Designing a minibinder for methylmalonyl-CoA mutase

Target, methylmalonyl-CoA mutase: MAEKIRVLVAKPGLDGHDRGAKVVARALRDAGFEVVYTGLRQTPEEIAEAALQEDVNVVAMSILSGAHPHLFPKVVNLLREKGMDDVLVIGGGVIPEGDIPALKDAGVAAVFTPGTPTGEVVDFIKEHVA

Starting binder: SEIEKRRKKIEKIIKEARELIWDLADKVENGKEEEKEEIIKEIEKMIEYISNLIKLIENDPYFEYNKRILEKDREYFIEEYIKLKQ

Backbone model:
């Protein structure tokens, strides 16, 4: 019997109101995923530890501060260091189009903008988590 | 076992608490001036709630990770409480 896909929803740093992350989290729960939130103001190291401790299939990070060029890749690398190469890392928030290729090269599986329909995020996860 | 059953119940409580913590933190960060007194009262309740959760798990090393996170979250709310009471 297939186990539920577990998604860690992370809010790194001191971003303002992130209504998009809550809307996405609700859509994920409605689709049958198990959603786990990180603690507040988590560092990349703490996010990677949470992913291990919660045994997640997906790490979803949303950021508005512009810190994504170093935070997202750092989380990916930390997950690899922990032997969690199979965890799907997806990003969201206000991400300039020009930054997306570098994030994907670093191992971020997809980047979703605030205008992305939540069903698209759900479908992506279903297709890429075995 | 009785210990495993208790740990499962507590894990569920901690997961639910995580969502409540996020919701209040969002309200604290983005709340309106007219909501200030309500937010202060919610923070007081949240600090007590987190303190009770920490007390519930403090004697079980199985929850050391969760305890660390809850302590950090409580510190956040204490700091914000002080700012709002200025």
């Amino acid at each position: 019997m297939a186990e539920k896909i577990r998604v860690l929803v992370a809010k790194p740093g001191l971003d303002g109101h992130d209504r998009g992350a809550k809307v996405v989290a609700r859509a994920l729960r409605d689709a049958g995923f198990e959603v786990v939130y990180t603690g507040l103001r988590q560092t990349p190291e703490e996010i990677a530890e949470a992913a291990l401790q919660e045994d997640v299939n997906v790490v979803a990070m949303s950021i508005l501060s512009g810190a994504h060029p170093h935070l997202f890749p750092k989380v990916v690398n930390l997950l690899r260091e922990k032997g969690m190469d199979d965890v799907l890392v997806i990003g969201g928030g206000v991400i300039p189009e020009g930054d997306i290729p570098a994030l994907k090269d670093a191992g971020v599986a997809a980047v979703f903008t605030p205008g992305t329909p939540t069903g698209e995020v759900v479908d992506f996860i279903k297709e890429h988590v075995a | 076992s009785e210990i495993e059953k208790r740990r499962k119940k507590i894990e569920k409580i901690i997961k639910e608490a995580r969502e409540l913590i996020w919701d209040l933190a969002d309200k604290v960060e983005n709340g309106k001036e007219e909501e200030k007194e309500e937010i202060i009262k919610e923070i007081e309740k949240m600090i007590e709630y987190i303190s009770n959760l920490i007390k519930l798990i403090e004697n079980d090393p199985y929850f050391e990770y969760n305890k660390r996170i809850l302590e950090k979250d409580r510190e956040y709310f204490i700091e914000e409480y002080i700012k709002l009471k200025q």

All structures and binding outcomes here are computed, and none has been checked by experiment.

Trial 1. Q: Is predicted binding enhanced by K15→R + E34→S + N66→F? A: Yes, enhanced, and this becomes the baseline. Binder R15 trades a salt bridge with target E34 for one with E54 and rests against V36. Binder F66 covers target E54, which asparagine only grazed, while binder S34 makes no lasting contact. The added packing may outweigh the loss of binder E80's bridge to target R41.

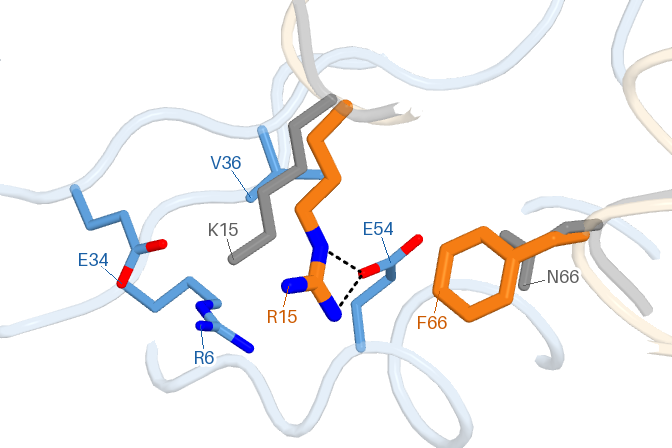
K15→R + N66→F near target R6, E34, V36 and E54, with old side chains gray, new ones orange and target residues blue. These views use one predicted model apiece and draw its polar contacts as dashes; the text follows the consensus of the predictions, so the two can differ.

Trial 2. Q: Would Y65→F + F66→D + E79→Q strengthen the binder's grip? A: No, predicted binding stays roughly where it was, and the baseline stands. Binder F65 extends its packing to target E46 and E49, but D66 puts a negative charge beside target E54. These effects may cancel.

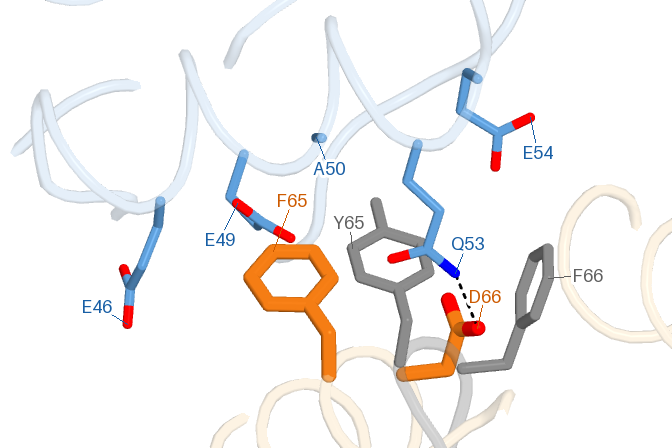
Y65→F + F66→D beside target E46, E49 and E54.

Trial 3. Q: Does E29→Q + I69→T make the association less stable? A: No, it is predicted to become more stable, and both mutations are kept. Binder Q29 settles against target L14, perhaps because a neutral amide suits a nonpolar neighbor better than a charge does. Binder position 69 only brushes target G39, before and after.

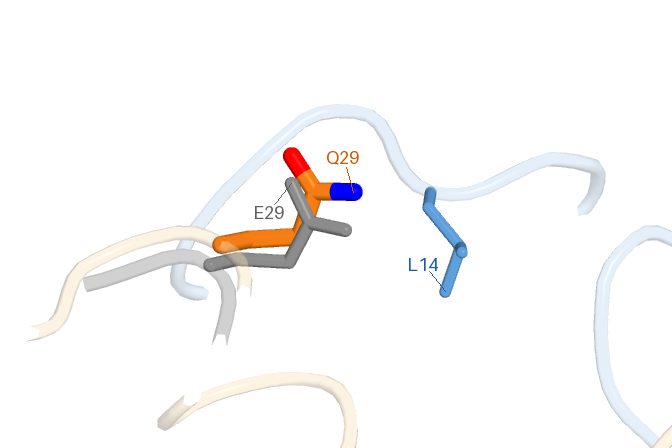
E29→Q beside target L14.

Trial 4. Q: Is binding enhanced by E11→K + R18→L + Y65→F? A: Yes, modeled binding is enhanced, giving a new baseline. Binder K11 gains a hydrogen bond to the backbone of target Q53. Binder L18 gives up arginine's polar bonds and lies against target Y37 and T38, while F65 loses a hydrogen bond to target E54 but spans E46, E49, A50 and Q53. No single mutation can take the credit.

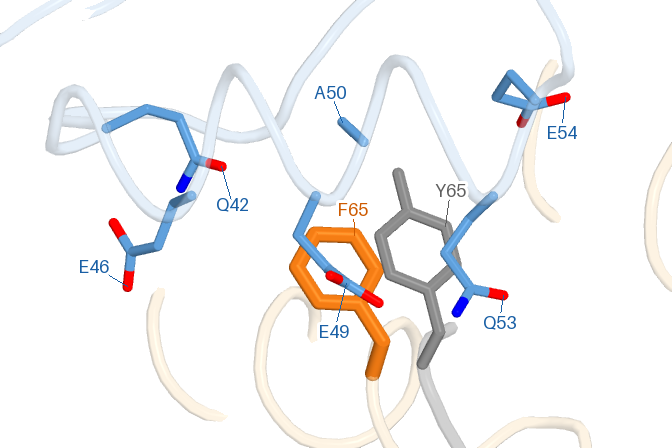
Y65→F beside target E46, E49, A50, Q53 and E54.

Trial 5. Q: Would K11→T + I21→E + F65→Q strengthen the grip? A: No, the predicted grip is much weaker, so the baseline stays. The hydrogen bond to target Q53 disappears, binder E21 scarcely reaches target L40, and binder Q65 retains only target E49. Replacing two nonpolar side chains with polar ones probably costs useful packing.

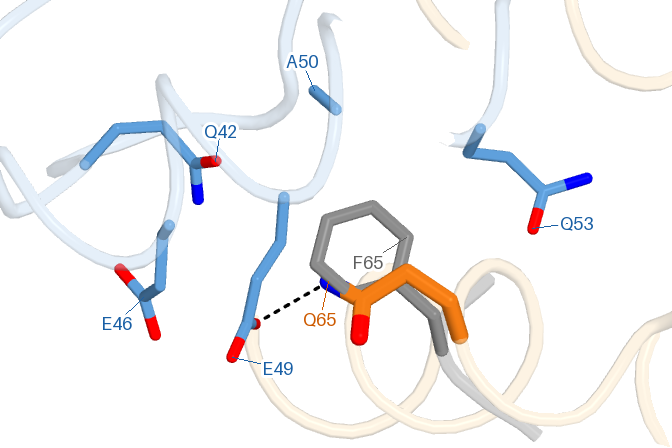
F65→Q beside target E46, E49, A50 and Q53.

Trial 6. Q: Does Q29→I + F65→N + F77→L make the association less stable? A: Yes, far less stable in the model, and the mutations are dropped. Binder I29 picks up target G16, but N65 holds only target E49 and L77 loses target L40. The smaller side chains seem unable to cover what the two rings did.

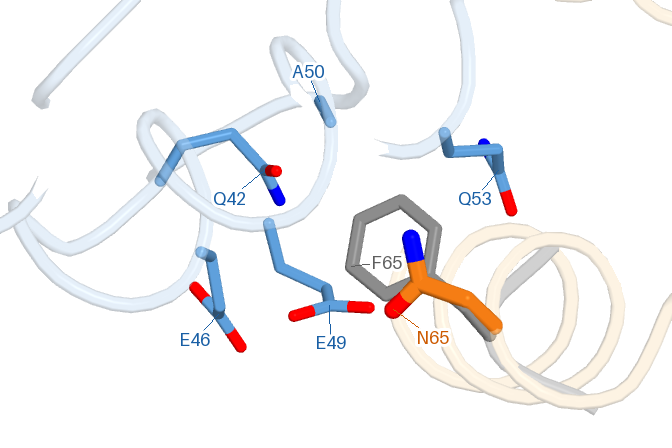
F65→N beside target E46, E49, A50 and Q53.

Trial 7. Q: Is binding enhanced by E19→M + F65→Y + Y76→R? A: No, predicted binding is greatly diminished, and the baseline holds. Binder M19 cannot form the salt bridge to target R29, and binder R76 brings a positive charge close to target R41. Poorer charge pairing may outweigh the new hydrogen bond from binder Y65 to target Q42.

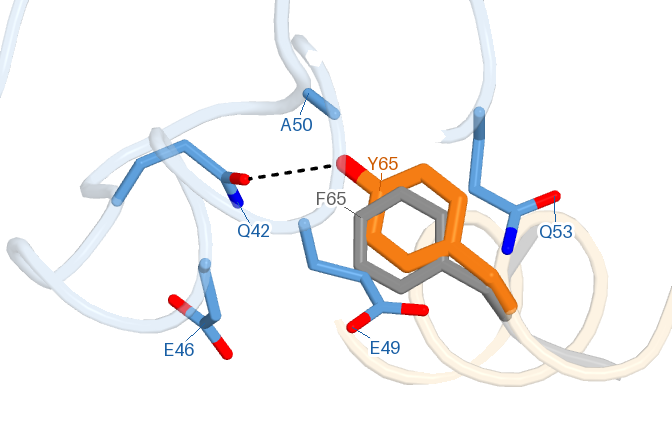
F65→Y beside target Q42, E46, E49 and Q53.

Trial 8. Q: Would R15→A + E19→F strengthen the grip? A: No, the computed grip weakens, and neither is kept. Binder F19 spreads over target R29, V35, V36 and Y37, but the salt bridges to target R29, E34 and E54 are gone. Extra packing apparently does not repay that loss.

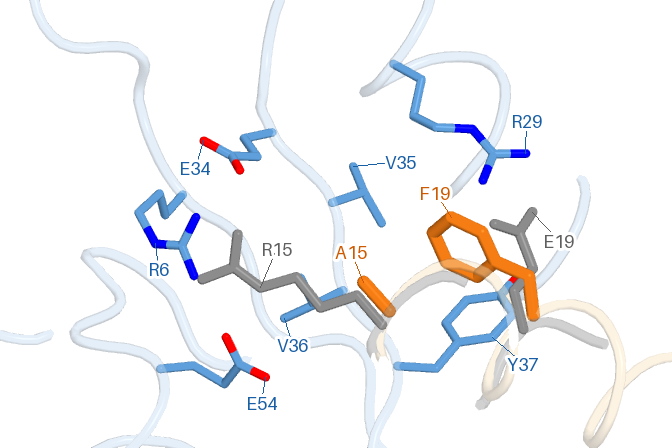
R15→A + E19→F near target R29, E34, V36 and E54.

Trial 9. Q: Does L18→Q + Q29→Y + F65→L make the association less stable? A: Yes, predicted stability falls sharply, leaving the baseline unchanged. Binder Q18 bonds to the backbone of target T38, and Y29 meets target L14, D15 and G16. However, binder L65 lets go of target E46 and A50, and the hydrogen bond to target Q53 vanishes. Those losses may matter more.

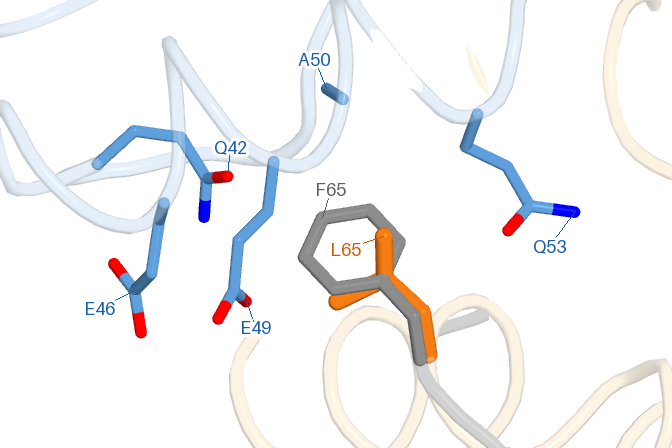
F65→L beside target E46, E49, A50 and Q53.

Trial 10. Q: Is binding enhanced by T69→E + Y76→V + E79→D? A: No, it is expected to be much diminished, and the set is discarded. Binder E69 bonds to the backbone of target G39, and V76 still touches target L40 and R41 while adding L14. Binder D79 loses the salt bridge to target R41, plausibly because aspartate is shorter.

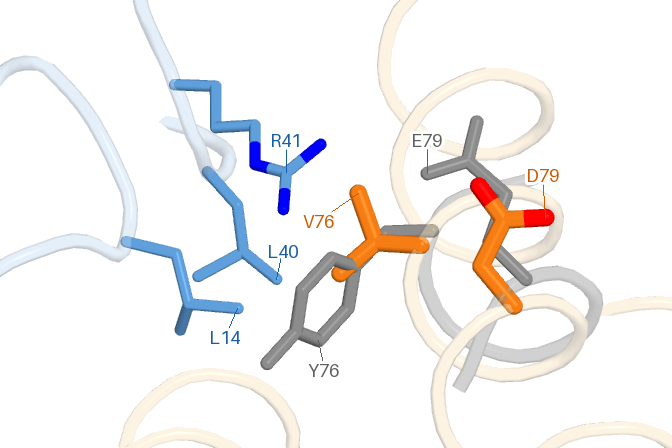
Y76→V + E79→D near target L14, L40 and R41.

Trial 11. Q: Would R15→M + K72→V strengthen the grip? A: No, the predicted grip weakens greatly, and the baseline remains. Both mutations remove positive charges that paired with target E34, E54 or E46. That is a possible cause, but the binder's placement is too uncertain to describe new contacts.

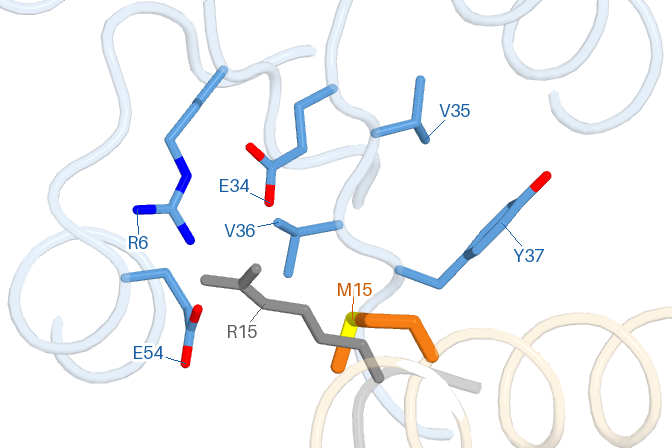
R15→M with target R6, E34, V36 and E54.

Trial 12. Q: Does K11→Y + L18→W make the association less stable? A: Yes, much less stable by prediction, so neither carries forward. Binder Y11 hydrogen-bonds to target E54 instead of Q53, and W18 adds target G39. Meanwhile binder R15 loses its bridge to target E54, and binder F65 and F66 lose some packing, suggesting that the bulky rings disturb their neighbors.

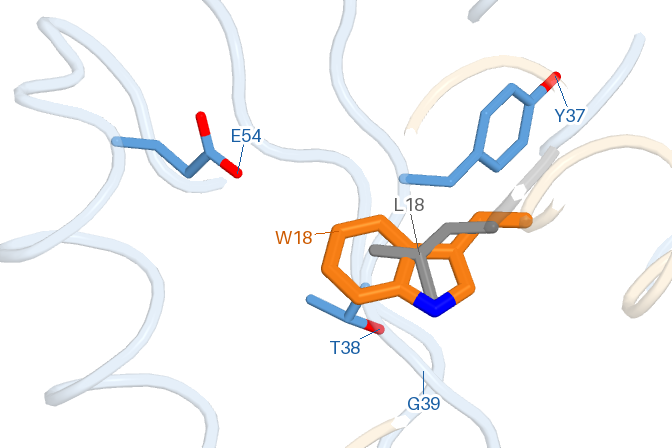
L18→W beside target Y37, T38, G39 and E54.

Trial 13. Q: Is binding enhanced by L18→G + W22→Y? A: No, computed binding is greatly diminished, and the baseline stands. Binder Y22 gains hydrogen bonds but loses tryptophan's packing against target V9 and A10, while binder G18 hardly reaches target Y37. Lost nonpolar contact may be responsible, and glycine may also loosen the helix.

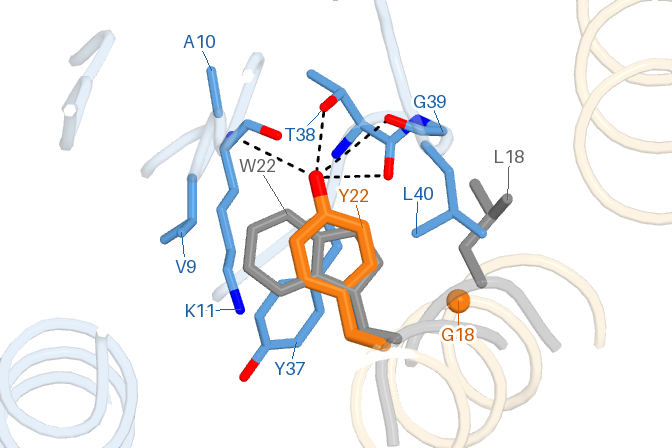
L18→G + W22→Y near target V9, A10, Y37 and T38.

Trial 14. Q: Would F65→M + F66→Y + E79→M strengthen the grip? A: No, the modeled grip weakens, and these are set aside. Binder Y66 adds a hydrogen bond to target E54, which seems insufficient to offset binder M65 leaving target E46 and M79 losing the bridge to target R41.

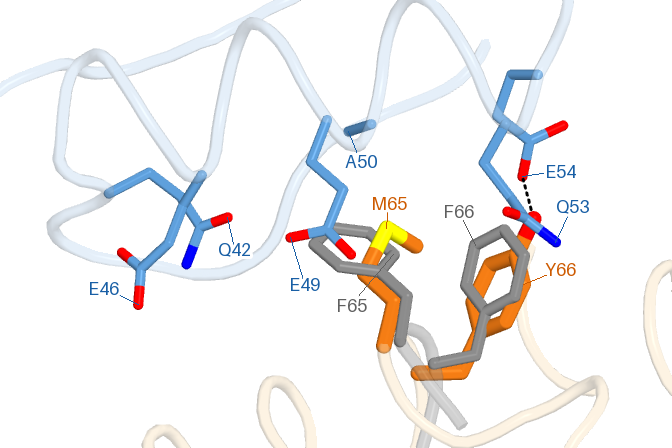
F65→M + F66→Y beside target E46, Q53 and E54.

Trial 15. Q: Does R15→P + W22→F + N30→M make the association less stable? A: Yes, predicted stability drops steeply, and none is kept. No reliable bound arrangement emerges, so contacts cannot explain the result. Proline may disrupt the binder's first helix, and it cannot replace arginine's bridges to target E34 and E54.

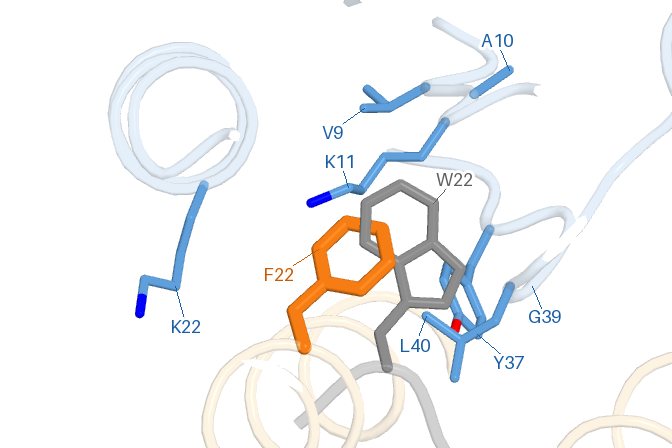
W22→F with target V9, A10, K11, Y37 and L40.

Trial 16. Q: Is binding enhanced by L18→Y + A25→L? A: No, predicted binding is much diminished, and the baseline holds. Both positions keep their partners, with binder Y18 adding target G39 and L25 adding target L14. The contacts do not account for the decline.

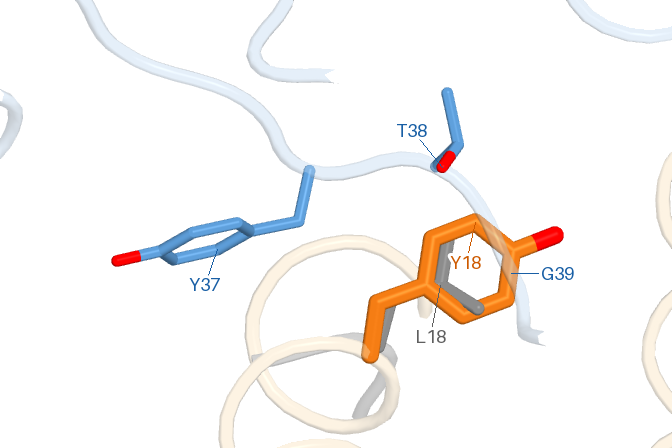
L18→Y beside target Y37, T38 and G39.

Trial 17. Q: Would E19→K + W22→F + Y76→R strengthen the grip? A: No, the grip is expected to weaken, so the baseline stays. Binder K19 forfeits the bridge to target R29, and R76 sits near the like charge of target R41. Binder F22 lacks tryptophan's ring NH and loses the backbone bond to target T38. Any of these could contribute.

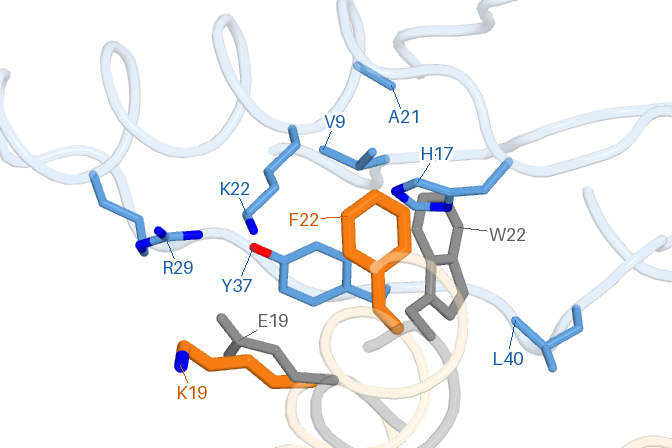
E19→K + W22→F near target V9, K22, R29 and Y37.

Trial 18. Q: Does K11→E + R15→D make the association less stable? A: Yes, far less stable in the prediction, and both are dropped. Binder E11 loses the bond to target Q53, and binder D15 pairs with target R29 in place of E34 and E54. The target's acidic patch probably disfavors these charge reversals.

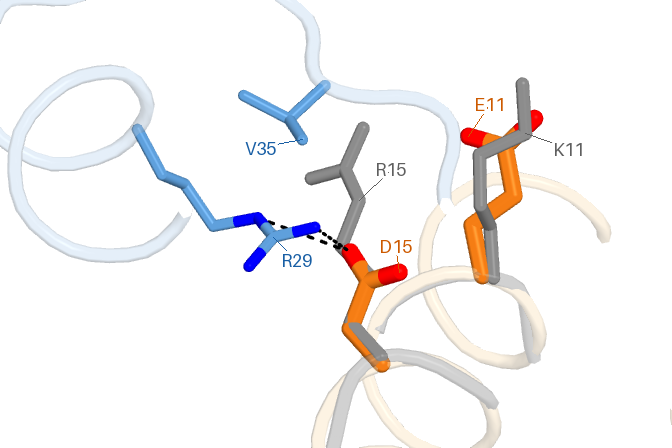
K11→E + R15→D near target R29 and V35, with the old binder overlaid on the new pose.

The best design is the baseline from trial 4, predicted to bind far better than the start. It carries E11→K + K15→R + R18→L + E29→Q + E34→S + Y65→F + N66→F + I69→T.

Final binder: SEIEKRRKKIKKIIREALELIWDLADKVQNGKESEKEEIIKEIEKMIEYISNLIKLIENDPYFEFFKRTLEKDREYFIEEYIKLKQ

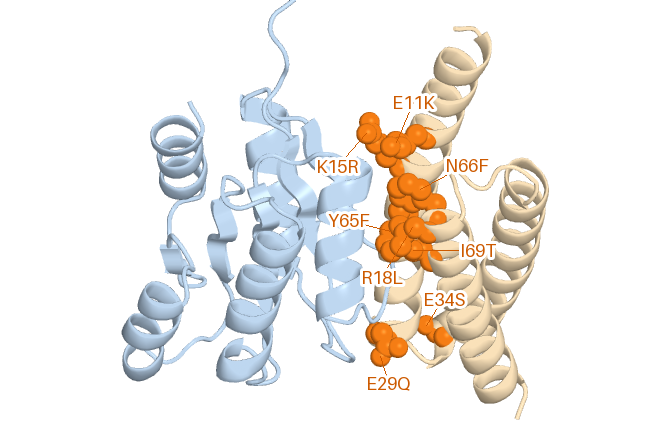
The whole final complex, with the target pale blue, the binder pale orange and side chains that differ from the start as orange spheres.

The predictions favor a nonpolar center edged with complementary charges, though grouped mutations leave each position's share uncertain. On the binder's first helix, they favor W22 against target V9, A10, K11 and Y37, with a medium-sized leucine at 18. Binder I21, A25, Y76 and F77 gather around target L40. On the third helix, F65 and F66 cover the target helix from E46 to E54, and binder D73 bonds to the backbone of target L40.

Around this center, the favored pairings are binder R15 with target E34 and E54, E19 with target R29, D23 with target K22, K72 with target E46, E79 with target R41, and binder K11 with the backbone of target Q53. The predictions argue against breaking these pairs, placing small polar residues at binder position 65, or putting glycine or large rings at 18. Added contacts alone do not ensure better predicted binding.